Mutations in a minibinder against a bacterial phosphoenolpyruvate protein kinase

The target is a bacterial phosphoenolpyruvate protein kinase, possibly a single domain of it.

Target sequence: MNLKLIFSAKVIKTATKLSLIVGTILGLINHGEDIISNTLSNKQIVQILTTYLVPYIVSTYSSVKALSDLDQK

Starting binder sequence: NEEPPEDEEVEYYIEKEAVKALIDYIGDLMGDPETYRIFERIKRAIDSGSISPVAGLLRALAIAFLVKAARAAQ

Folding the sequences together gives this model.
Amino acid sequence: MNLKLIFSAKVIKTATKLSLIVGTILGLINHGEDIISNTLSNKQIVQILTTYLVPYIVSTYSSVKALSDLDQK
Amino acid sequence: NEEPPEDEEVEYYIEKEAVKALIDYIGDLMGDPETYRIFERIKRAIDSGSISPVAGLLRALAIAFLVKAARAAQ
Repeated sequence: MNLKLIFSAKVIKTATKLSLIVGTILGLINHGEDIISNTLSNKQIVQILTTYLVPYIVSTYSSVKALSDLDQK
Repeated sequence: NEEPPEDEEVEYYIEKEAVKALIDYIGDLMGDPETYRIFERIKRAIDSGSISPVAGLLRALAIAFLVKAARAAQ
């Protein structure tokens, strides 16, 4: 696995787009009432951040693996 | 060869693979056998080109919302 691919513009662009989509929607689904009521706990704030970070990491890993598969040809 | 025209094709390929991985992630969060079967169908539609990767991802997120809403109604 070529770690330089993590910094590829294509990987960063894809990971950013997908994490924004997933993180925003899941964050609202899971924490929307507390966001609207302004009653978020510190734990929920961490959970919301991980709701963006995890999809970013998943997308980055998958994209790097996919590019590595193409590079083998 | 595949190199010269493929910036957009490479972006599509990595987006497709990333979306499938994210659908798996969302399925793991749900932990529901019926959701898993629906997500498998979405992944197959993405692979076959029947829907775009983002459209498939949005469908998976919509299903997760509906399942969560149904659980809250019980």

All structures and outcomes described here come from prediction, not from measurement.

Step 1 applies D7W+E15Y+L57I+L58F to the starting binder, the initial incumbent, and gives a large predicted loss. The mutations remove the salt bridges from binder D7 and E15, in helix 1, to target K10 and K17. Losing these charge pairs may matter, but the mutant cannot be placed reliably on the target, so its contacts are unknown.

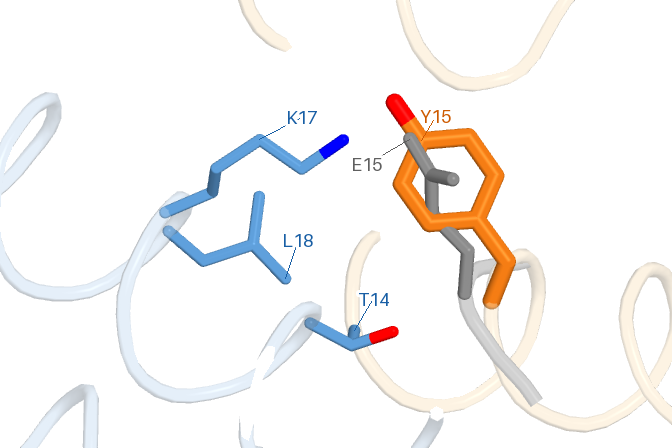
E15Y near target T14, K17 and L18, with the old side chain gray, the new one orange and target residues blue. Each close-up shows one of several predicted models, with close polar atoms joined by dashes; some don't hold up in repeat predictions, and the text doesn't count them.

Step 2, A18L+Y25S+K68N, is computed to be strongly unfavorable. Binder A18 lies against target S59 and makes a backbone hydrogen bond to S62, where leucine may not fit. The other mutations shorten side chains that meet target V54 and I29. No dependable model of the complex emerges to distinguish these effects.

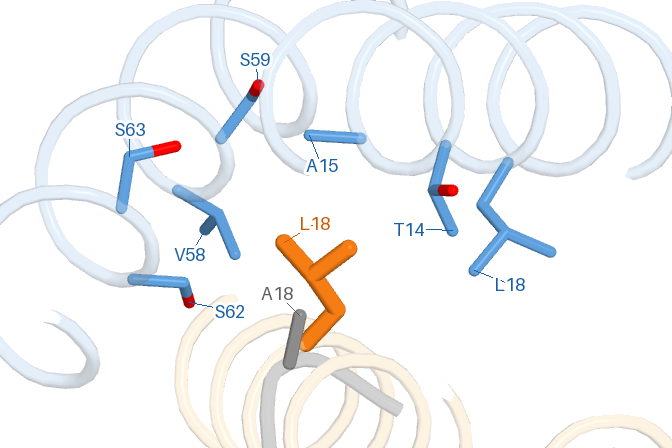
A18L among target L18, S59 and S62.

Step 3, E11F+Y13W+Y25K+K68R, is predicted to bind far more weakly. Phenylalanine cannot keep the salt bridge from binder E11 to target K13, tryptophan adds bulk by target A66 and L70, and lysine brings charge toward the nonpolar target V54. Any of these could contribute, although the binding geometry is uncertain.

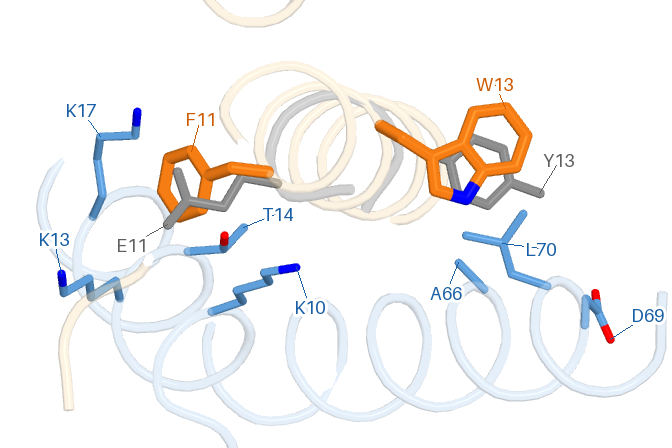
E11F+Y13W near target K10, K13, A66 and L70.

In step 4, E11K+A21E+L61M, predicted affinity decreases. Binder K11 still touches target K10 but loses the salt bridge to K13. Binder E21 reaches target S62 more fully than alanine does, and M61 retains leucine's contacts with target V22, I25 and L26. The charge reversal beside target lysines is a plausible cause.

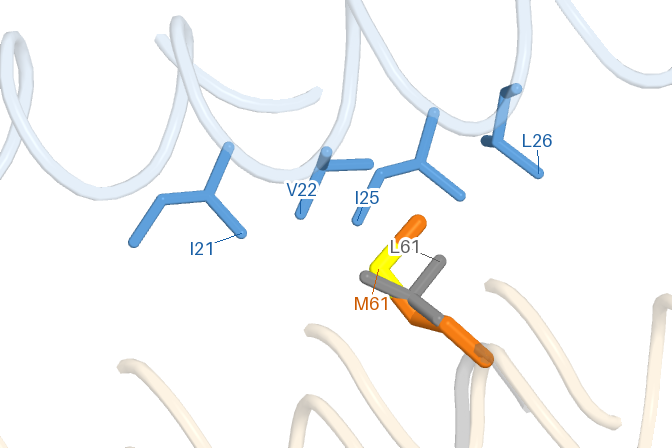
L61M beside target V22, I25 and L26.

Step 5, V19F+L61I+F65L, is predicted to destabilize the complex greatly. Binder F19 adds target I21 to its contact with L18, and binder L65 still meets target I29. However, binder I61 only grazes target V22, I25 and L26, and binder K68 loses target I29. Looser packing along helix 3 may outweigh the contacts gained along helix 1.

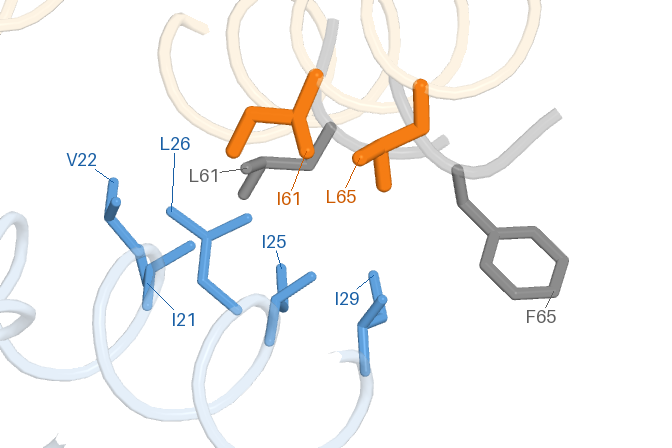
L61I+F65L facing target V22, I25, L26 and I29.

Step 6, D7Y+L22H+K68I, produces a large predicted loss. Binder H22 exchanges target V58 for V22 and S59 and hydrogen-bonds to the backbone of target P55. Meanwhile, binder Y7 loses the salt bridge to target K10, I68 leaves target I29, and binder A18 loses its bond to target S62. The histidine contacts apparently do not compensate.

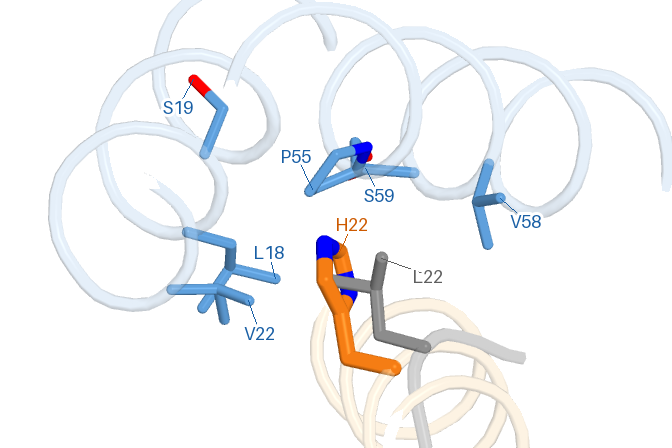
L22H among target L18, V22, P55 and S59.

Step 7, I14L+V19I+L57M, is computed to be unfavorable. Binder L14 keeps target K10, S63 and L67 but loses V11. Binder I19 stays on target L18, while M57 extends from target V22 to L18 and I21. Isoleucine's shape may suit position 14, although the mutations are not tested separately.

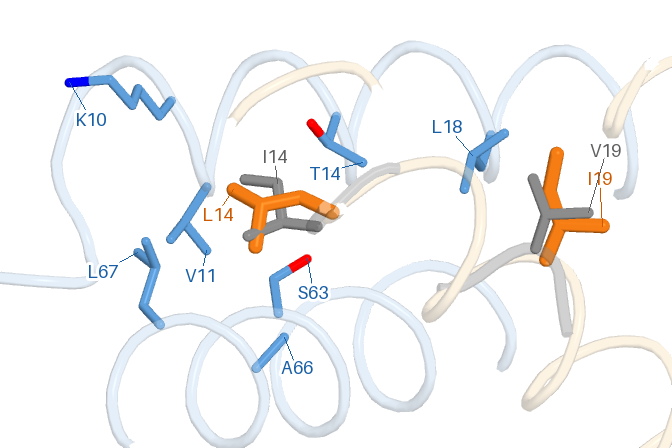
I14L+V19I near target V11, L18, S63 and L67.

Step 8, Y13F+Y25F+L29Q+F65L, is predicted to bind more weakly. The new phenylalanines preserve the tyrosines' contacts with target A66, L70 and V54, and binder L65 remains on target I29. Binder position 29 loses a marginal contact with target L26, while binder A18 loses its bond to target S62 and K68 its contact with target I29, so the cost may be partly indirect.

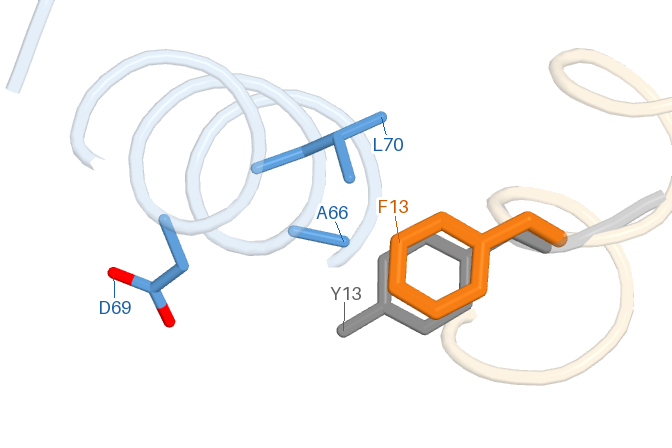
Y13F beside target A66, D69 and L70.

With V19P+A21I+L61P in step 9, predicted affinity decreases sharply. Binder V19 normally meets target L18, and L61 meets target V22, I25 and L26. Proline lacks the backbone amide hydrogen that a helix needs, so distortion of helices 1 and 3 may explain why no reliable complex is obtained.

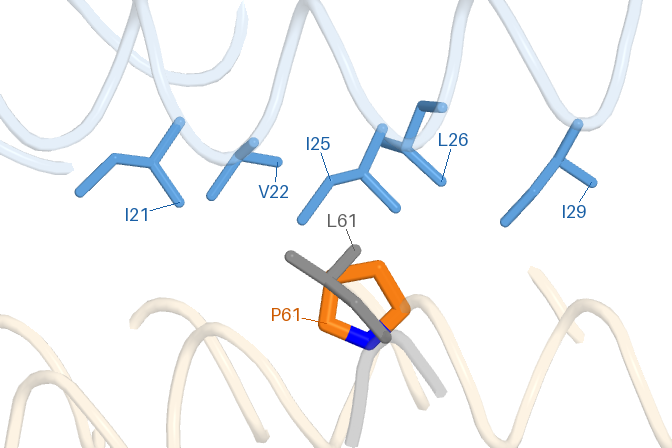
L61P opposite target V22, I25 and L26.

Step 10, Y25L+L29I+L57F, is a predicted loss. Binder L25 only skims target V54, which tyrosine covers, and the larger F57 gains no partner beyond target V22. Binder I29 makes no lasting contact, and K68 loses target I29. Leucine may be too short for position 25.

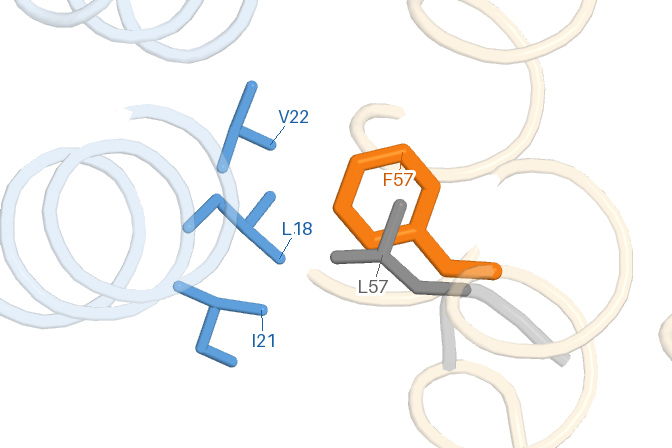
L57F near target L18, I21 and V22.

Step 11, V19F+L22M+L58D, is predicted to destabilize the complex. Binder F19 adds target K17, and M22 trades target L18 for V22. Binder D58 loses leucine's light contact with target I21 and I25, and binder L61 loses target L26. A carboxylate probably suits this nonpolar surface poorly. The starting design remains the incumbent.

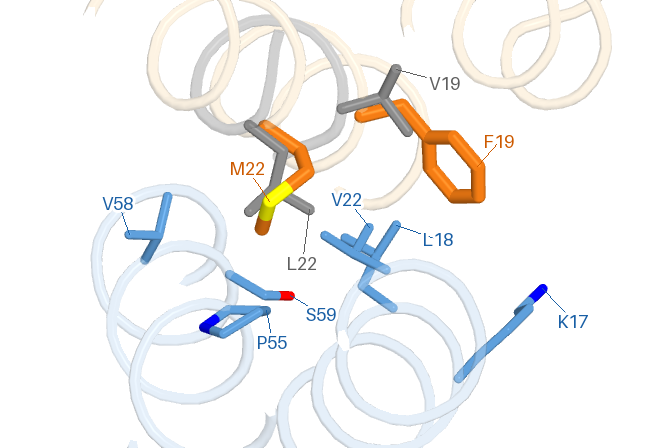
V19F+L22M near target K17, L18, V22 and P55.

Step 12, E2P+E11D+L22N+I26L, is predicted to bind more tightly. Binder N22 gives up leucine's contacts with target L18, P55 and V58, instead touching V22 and hydrogen-bonding to S59. Binder L26 reaches target L26, which isoleucine does not, and binder D11 forms salt bridges with target K10 as well as K13. Binder P2 stays off the interface. The new pairings may outweigh the lost backbone hydrogen bonds from binder E17 and A18 to target S62, but no single mutation can be credited. All four enter the new incumbent.

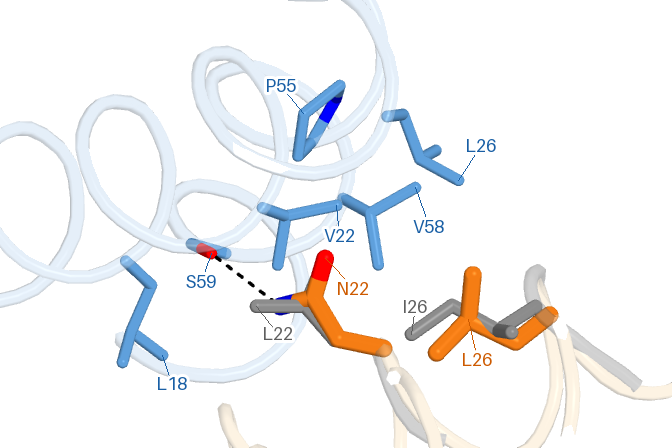
L22N+I26L among target V22, L26, P55 and S59.

Step 13, V10L+G27A+A69L, leaves predicted affinity about the same. Binder L10 keeps target K10 and exchanges L70 for L67, while binder I14 exchanges target A66 for T14. Binder positions 27 and 69 make no persistent contact before or after. The trades appear to balance, and the incumbent is kept.

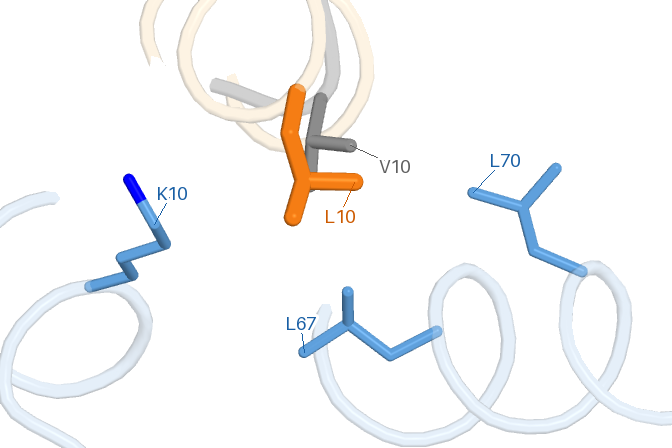
V10L near target K10, L67 and L70.

Step 14, P5L+I38Q+L58F, is computed to be favorable. Binder F58 rests against target I21 and I25, which leucine only brushes, and the binder loop gains a contact from L5 to target L70. Binder Q38, in helix 2, lies outside the interface. Wider nonpolar coverage plausibly explains the gain, though L58F also appears in the unfavorable step 1 and is never tested alone. All three mutations are carried forward.

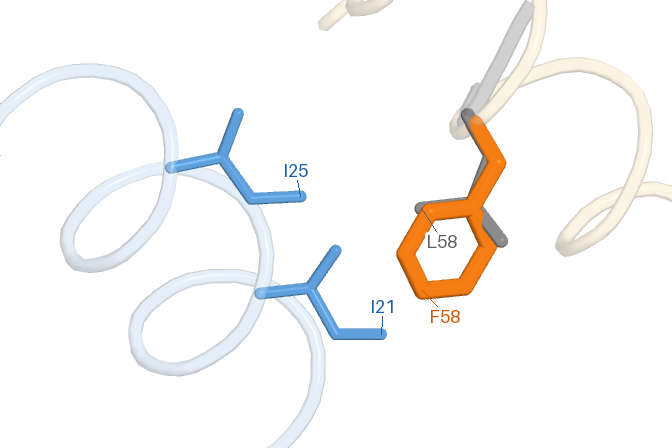
L58F beside target I21 and I25.

Step 15, Y13I+E17T+V54S+L61F, gives a predicted loss. Binder F61 keeps leucine's partners and T17 adds target S62, but I13 loses target A66, and S54 loses faint contacts with target K17 and I21. Binder V10 and L26 also part from target L70 and L26, respectively, and binder D7 loses its backbone hydrogen bond to target K10. This suggests loosening along helix 1.

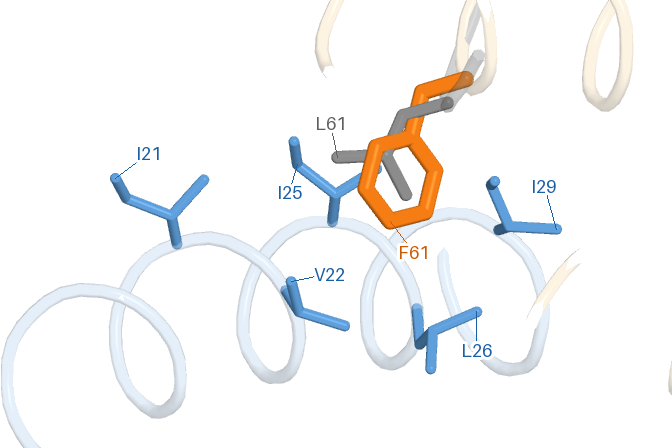
L61F facing target V22, I25 and L26.

Step 16, V10L+G31P+F39R, is computed to be roughly neutral. Binder L10 again swaps target L70 for L67, while positions 31 and 39 remain out of contact. Binder Y25 gains target V58 as N22 loses target V22. Position 10 seems to tolerate either aliphatic residue, and the incumbent is unchanged.

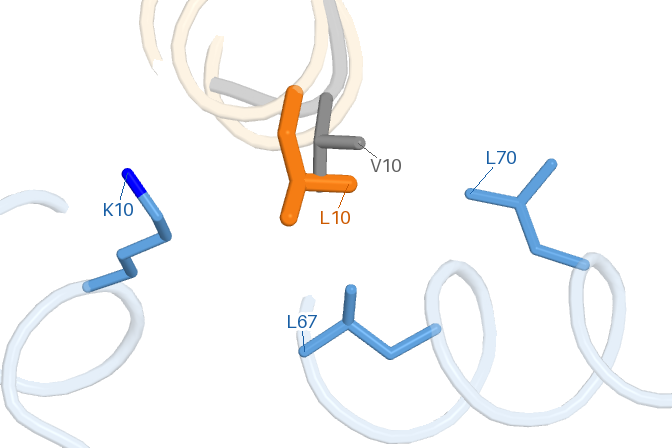
V10L alongside target K10, L67 and L70.

In step 17, Y13Q+E17D+L57Q, predicted affinity decreases. Binder Q13 abandons target A66 and L70, Q57 loses target I21, and D17 trades target A66 for a backbone hydrogen bond to S62. Binder L5 also loses target L70, and N22 shifts from target V22 and S59 to P55 and V58. The polar replacements probably cover these nonpolar surfaces less well.

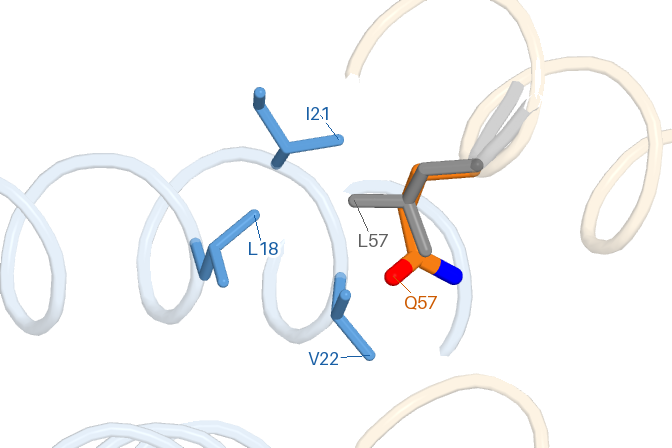
L57Q near target L18, I21 and V22.

The best design is the incumbent from step 14, carrying E2P+P5L+E11D+L22N+I26L+I38Q+L58F, and it is predicted to bind far more tightly than the start.

Final binder sequence: NPEPLEDEEVDYYIEKEAVKANIDYLGDLMGDPETYRQFERIKRAIDSGSISPVAGLFRALAIAFLVKAARAAQ

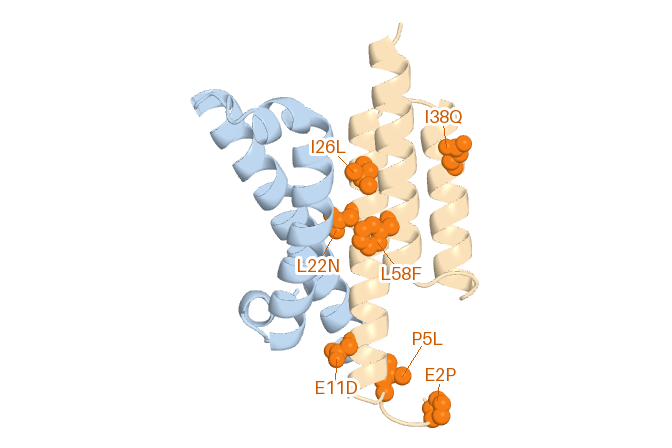
The final complex, with the target pale blue, the binder pale orange and side chains that differ from the start as orange spheres.

The predictions favor acidic residues at binder positions 7, 11 and 15, facing target K10 and K17. Along the same helix, they favor nonpolar or aromatic side chains at V10, Y13 and I14, joined by L5 from the loop, over the region of target A66, L67 and L70. Binder V19, Y25 and L26 cover target L18, V54 and L26, respectively. Beside target S59, the preferred binder has a small A18 and a hydrogen-bonding N22. On helix 3, hydrophobic L57, F58, L61 and F65 cover the ridge of target I21, V22, I25, L26 and I29, and the long binder K68 touches target I29 and hydrogen-bonds to N30.

Because every step combines mutations, these preferences are inferences. The predictions argue against removing or reversing the acidic charges, adding bulk at binder position 18, placing polar side chains at 13, 25, 57 or 58, and putting proline in the contacting helices. Even swaps between leucine and isoleucine at positions 14 and 61 accompany predicted losses, so side-chain shape is best preserved there along with hydrophobicity.